# Side-chain swaps in a minibinder against a HigA family antidote protein

A surface rich in arginine and lysine poses a double problem: its charges need partners, and the long carbon stems beneath them need cover. The site on this target, a HigA family addiction module antidote protein from the Terrabacteria group, combined such residues with serines, a glycine and small nonpolar patches. All structures and binding effects described here were computed, and none were measured.

Target sequence: MATSVPIRPGIAVPPGETLAEELEARGLTQRALALRIGKSSRVVNAICRGERAINADTALALESALDGLSAEFWLRLQSDYDLTVARLRARTGKAVS

Starting binder, 89 residues: EINFKNFEDAIKYGIKHAKSLVELLSLITMKDAYDDFKEKYDDETLKILIKRYYEGADKILKENKGASIEEIDDKLNKLIDELEKEVNQ

Backbone model:
């Protein structure tokens, strides 16, 4: 019998949580950020919900819009998240088989 | 008939030269949707989505003069979702 173990959201912190915290701290709405970085609010919202990754173009735009946080900072957060999820899936996949 | 290279160039130009915030919002929304859609749909479906978005967005902007940016943005995002649902049925 095959069982599926869901990925637990609390094990890895998507970079969108950090972005949402920064927006709140700076008093910026997602719409205001979207206009600043030339992205739709739909894309910004998906990032904040952890449903869309931060790619290089977005990381550069965030660097320009949010003083003190580099593109490398955002890409590292994304890479750390992706790796954490991949390691979890590899462990649960082997344990279930 | 839509030439995708010309469309891409025109929308980039339009974003740089938008005359109002609502026009800018509509163009950015289309650009992001187009970038996603071209990875998901064939050319014929993509042409339909582009055409219907232009028609729907023009109607939204004309019928909602004086509405807040928030209201316009919500309607444009809803338009994208509705158009995608239609082509997947």
């Amino acid at each position: 019998m095959a069982t599926s173990v869901p990925i637990r959201p609390g094990i890895a912190v998507p970079p969108g949580e950090t972005l949402a915290e920064e927006l709140e701290a700076r008093g910026l709405t997602q719409r205001a950020l979207a206009l600043r970085i030339g992205k739709s609010s739909r894309v910004v919202n998906a990032i904040c919900r952890g449903e869309r990754a931060i790619n290089a173009d977005t990381a550069l735009a965030l660097e320009s819009a949010l003083d003190g946080l580099s593109a490398e900072f955002w890409l590292r957060l994304q890479s750390d998240y992706d790796l954490t999820v991949a390691r979890l899936r590899a462990r649960t996949g082997k344990a279930v088989s | 008939e839509i030439n995708f290279k010309n469309f891409e160039d025109a929308i980039k130009y339009g974003i740089k030269h938008a005359k109002s915030l609502v026009e800018l919002l509509s163009l950015i929304t289309m650009k992001d949707a187009y970038d996603d859609f071209k990875e998901k749909y064939d050319d014929e479906t993509l042409k339909i989505l582009i055409k219907r978005y232009y028609e729907g967005a023009d109607k939204i902007l004309k019928e909602n003069k004086g509405a807040s940016i928030e209201e316009i943005d919500d309607k444009l995002n809803k338009l994208i979702d509705e158009l995608e649902k239609e082509v997947n049925q």

The starting binder used helices 2 and 4. On helix 2, I28 lay against the target's G38–K39–S40 loop, D32 hydrogen-bonded to target S40, and D36 paired with target R52. On helix 4, E70, D73 and D74 formed salt bridges with target R31, and D81 and E84 with target R42. Binder D73 and N77 hydrogen-bonded to target S41, while I80 rested against target R42.

Each step made one or more swaps in the best binder so far, called the parent, and was compared with it.

## Step 1: E70V+N77Q+E84L

E70V+N77Q+E84L was predicted to impair binding. In the parent, these helix 4 residues supplied salt bridges to target R31 and R42 and a hydrogen bond to target S41. The variant could not be placed reliably on the target. Removing acids from a basic site was a plausible cause, but the swaps could not be judged separately.

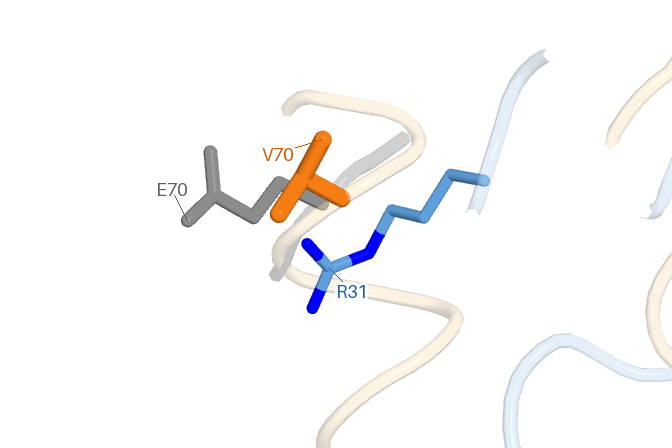
E70V beside target R31, with the variant laid onto the parent's pose, the old side chain in gray, the new in orange and target residues in blue. Throughout, dashed lines are the polar contacts of just the one model drawn; only those that persist from model to model count as bonds in the text.

## Step 2: I28L

With I28L, the predicted effect was strongly positive. Isoleucine had touched target G38, K39 and S40; leucine kept G38 and K39, while binder L24 and L25 gained contact with target L35. Leucine branches farther from the backbone, which may have let helix 2 settle onto that nonpolar patch. This variant became the parent.

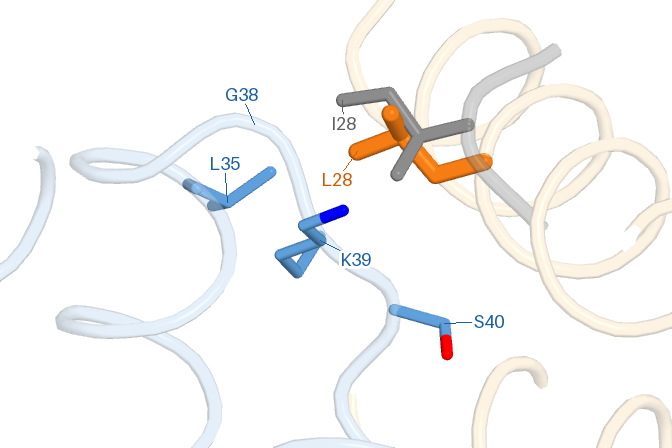
I28L with target L35, G38, K39 and S40.

## Step 3: V22S+L24K+E39K

The V22S+L24K+E39K variant ranked lower. Binder positions 22 and 39, on helix 2, made no lasting target contact before or after. L24 had leaned on target L35, which the lysine only grazed. Weaker nonpolar packing or added positive charge near a basic site could have explained the result.

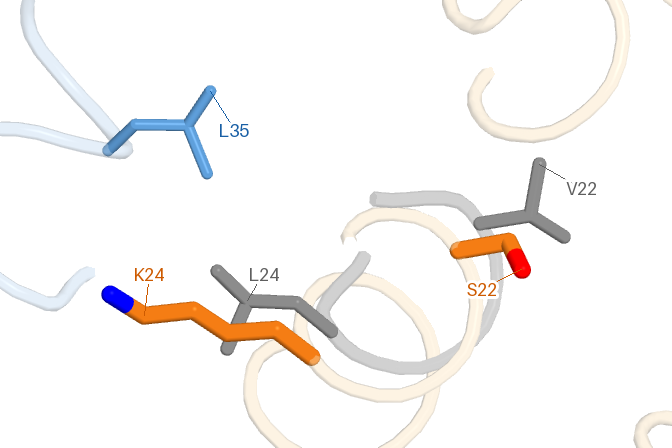
L24K and V22S with target L35.

## Step 4: D73E

D73E was predicted to be deleterious. Glutamate retained the salt bridge to target R31 and the hydrogen bond to target S41, but not aspartate's packing against R31. Binder L25 and I69 now touched that arginine, while D74 lost its salt bridge to it and N77 its bond to target S41. The extra methylene apparently disturbed the neighboring polar network.

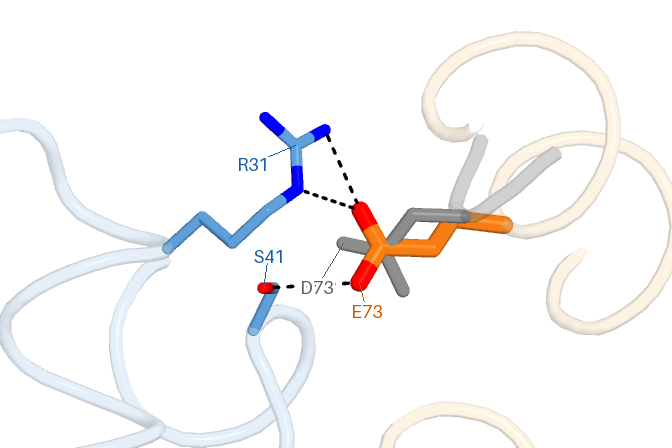
D73E with target R31 and S41.

## Step 5: E70I+D73E

E70I+D73E was inferior by the score. Binder E70 had lain along target R31, which isoleucine scarcely reached. E73 behaved as before, L25 again met target R31, and the same D74 and N77 interactions disappeared. The repetition pointed to D73E as the source of that rearrangement.

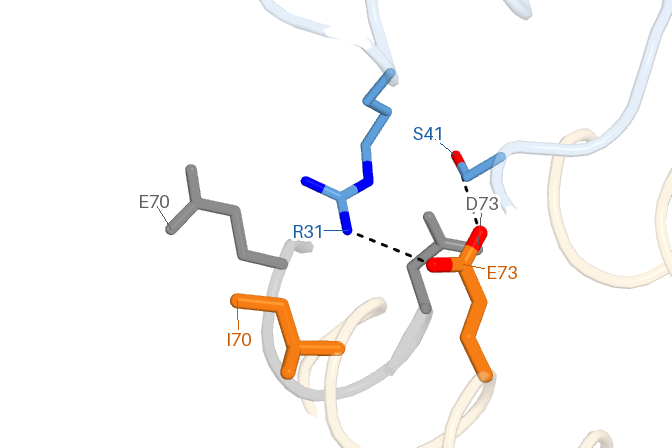
D73E and E70I with target R31 and S41.

## Step 6: I69T+I80E

I69T+I80E was predicted to impair binding severely. Binder position 69 only brushed target R31 with either side chain. E80 kept contact with target R42 and added a salt bridge, so the contacts did not explain the loss. Replacing two nonpolar residues may have weakened the binder's own packing.

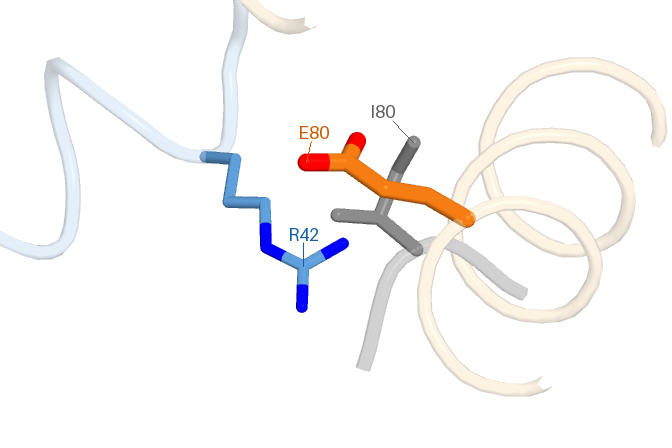
I80E with target R42.

## Step 7: I80M

I80M was predicted to be neutral. Methionine rested against target R42 as isoleucine had, and binder L28 picked up contact with target S40. Either nonpolar side chain seemed able to cover the arginine's stem. The parent kept I80.

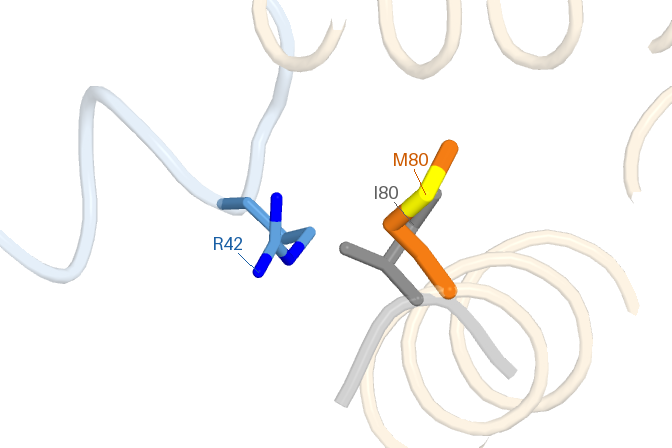
I80M with target R42.

## Step 8: L28F+D32L

After L28F+D32L, the design ranked far lower. Binder L28 had fitted against target G38 and K39, while D32 touched K39 and V43 and hydrogen-bonded to the side chain and backbone of S40. No dependable pose emerged for the variant. Leucine cannot make those bonds, and phenylalanine may have crowded the loop; either could have been responsible.

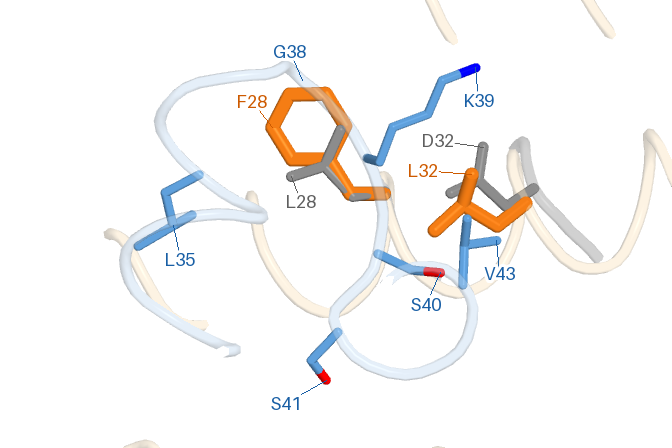
D32L and L28F, laid onto the parent's pose, with target L35, G38, K39, S40, S41 and V43.

## Step 9: D32E+D73N+I80T

The predicted effect of D32E+D73N+I80T was strongly negative, and the variant's placement was uncertain. The swaps lengthened the acid holding target S40, removed a charge facing target R31 and shrank the cover on target R42. With all these altered together, none could be singled out.

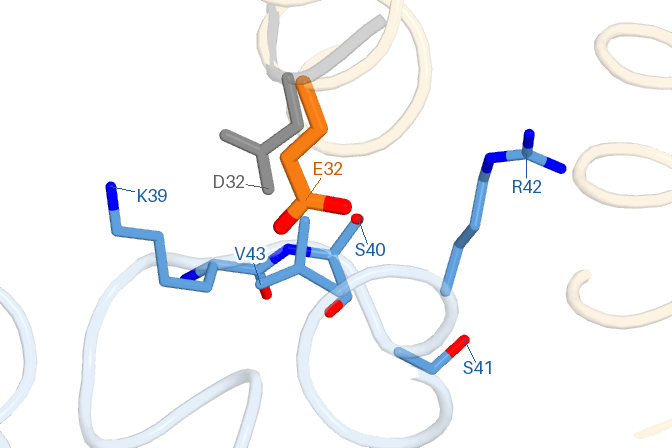
D32E, laid onto the parent's pose, with target K39, S40, S41, R42 and V43.

## Step 10: I69Q+I80W

I69Q+I80W ranked lower than the parent. Binder I69 had grazed target R31, and I80 had covered target R42. The variant adopted a different pose, in which neither new residue held a steady target contact. Tryptophan's bulk was one possible cause.

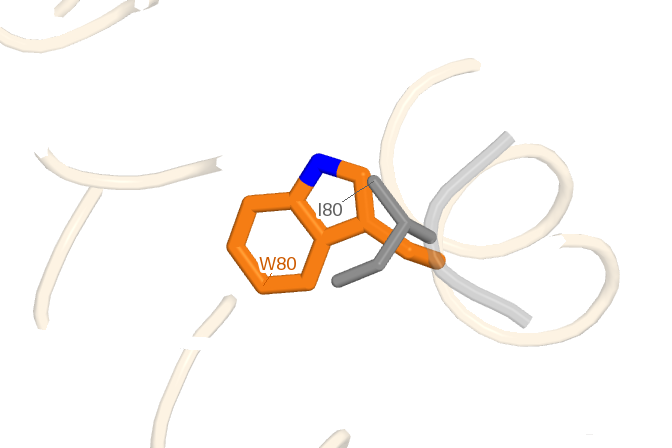
I80W, with the old binder laid onto the new pose and no target residue close enough to draw.

## Step 11: I80W

On its own, I80W was far inferior by the score. The pose again changed, and position 80 lost its contact with target R42. This swap was thus sufficient to displace the modelled binder, suggesting that a large, rigid ring did not fit where isoleucine and methionine had.

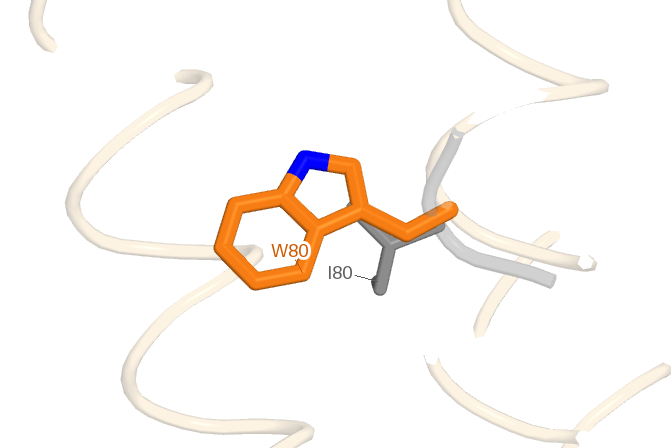
I80W alone, with the old binder laid onto the new pose and no target residue near enough to show.

## Step 12: L25M+S26A

L25M+S26A was predicted to improve binding. Binder L25 had packed against target L35, whereas methionine only lightly touched L35 and R31. Position 26 had no lasting target contact in either form. The contacts offered no clear reason for the gain, though alanine may have stabilized helix 2. Both swaps were carried forward.

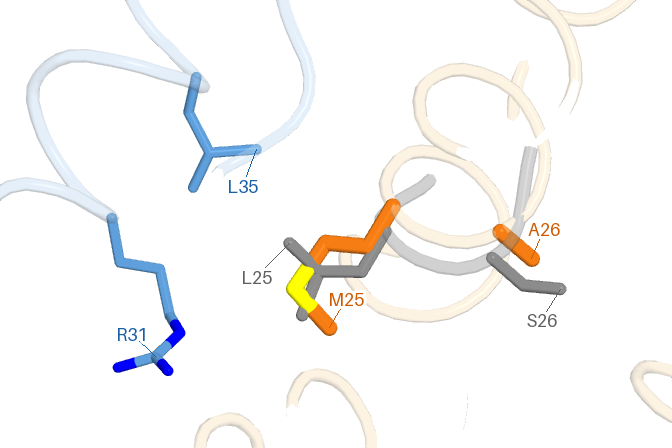
L25M and S26A with target R31 and L35.

## Step 13: M25Y+E84A

For M25Y+E84A, the predicted effect was negative. Tyrosine made fuller contact with target R31 and L35 than methionine had, and hydrogen-bonded to that arginine's backbone. Alanine gave up E84's marginal contact with target R42. The added contacts did not account for the result; the ring's bulk or the lost negative charge might have.

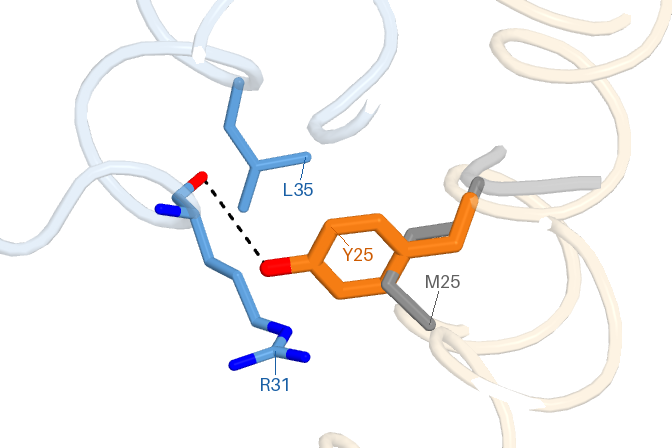
M25Y with target R31 and L35.

## Step 14: L21V+K31R+K51D

L21V+K31R+K51D was predicted to be beneficial. Valine preserved position 21's packing on target L35. Binder K31 had made no steady contact, but arginine hydrogen-bonded to the backbone of target G38, despite approaching the like charge of target K39. Position 51, on helix 3, stayed out of contact while making the binder more negative. The new bond or the charge shift may have helped, and all three swaps entered the parent.

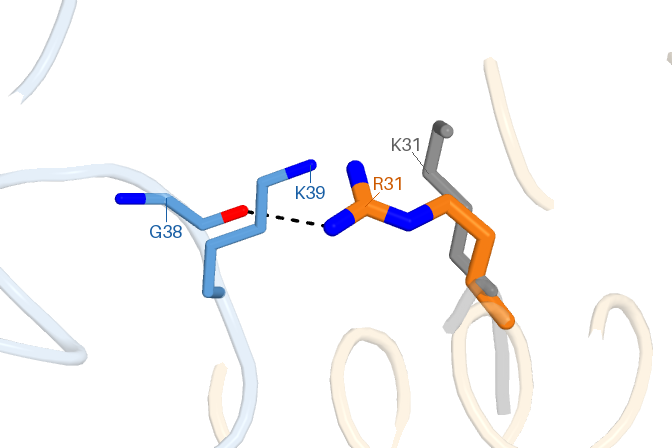
The binder's K31R with target G38 and K39.

## Step 15: D32T

D32T was predicted to be highly deleterious. Threonine still touched target V43 and hydrogen-bonded to the S40 side chain, but lost aspartate's backbone bond and packing at S40. Binder L28 gained contact with that serine. A neutral hydroxyl apparently could not replace a carboxylate that engaged side chain and backbone together.

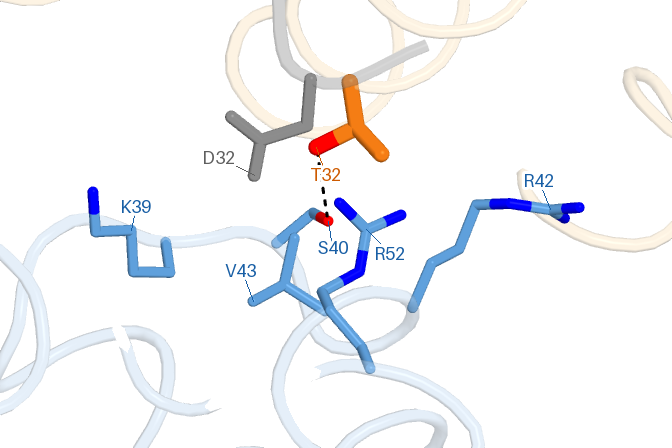
D32T with target K39, S40, R42, V43 and R52.

## Step 16: I80M

In the newer parent, I80M ranked about the same as isoleucine. Methionine again preserved the packing against target R42, consistent with tolerance for a medium-sized nonpolar residue. The swap was not carried forward.

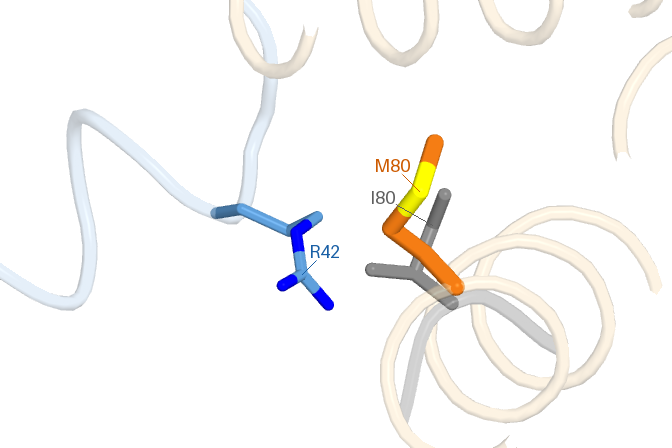
I80M in the newer parent, with target R42.

## The final design

The best design was the one from step 14, carrying L21V+L25M+S26A+I28L+K31R+K51D. It ranked far higher than the start, and its predicted interface was confident.

Final binder: EINFKNFEDAIKYGIKHAKSVVELMALLTMRDAYDDFKEKYDDETLKILIDRYYEGADKILKENKGASIEEIDDKLNKLIDELEKEVNQ

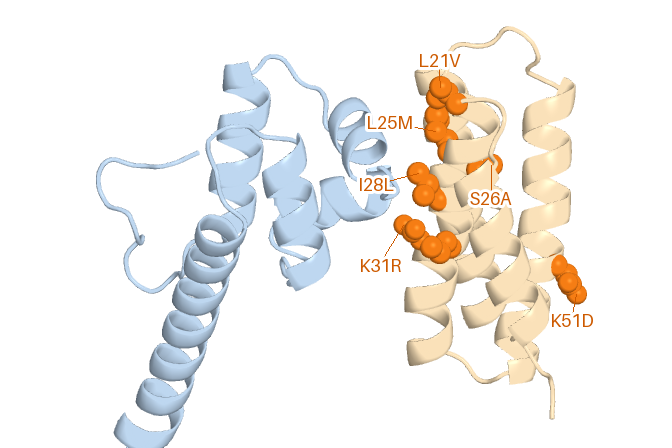
The whole final complex, with the target in pale blue, the binder in pale orange and side chains that differ from the start as orange spheres.

## What this target wants from a binder

On helix 2, the predictions favored leucine at 28 against target G38 and K39, and aspartate at 32 holding the side chain and backbone of target S40. Both were supported by single swaps. Nonpolar V21 covered target L35, binder R31 reached the backbone of target G38, and D36 paired with target R52. V21 and R31, like M25, A26 and D51, were favored only as members of groups.

On helix 4, the predictions favored a short acid at 73, linking target R31 and S41, and isoleucine or methionine at 80, against target R42. Around them, E70 and D74 met target R31, N77 bonded to target S41 and R42, and D81 paired with R42, though none of these was tested alone.

The clearest things to avoid were threonine at 32, glutamate at 73 and tryptophan at 80. Combinations that stripped acids from the interface or made nonpolar positions polar also ranked lower. An added salt bridge or hydrogen bond did not guarantee a predicted gain, so the size and reach of a side chain deserved as much attention as its charge.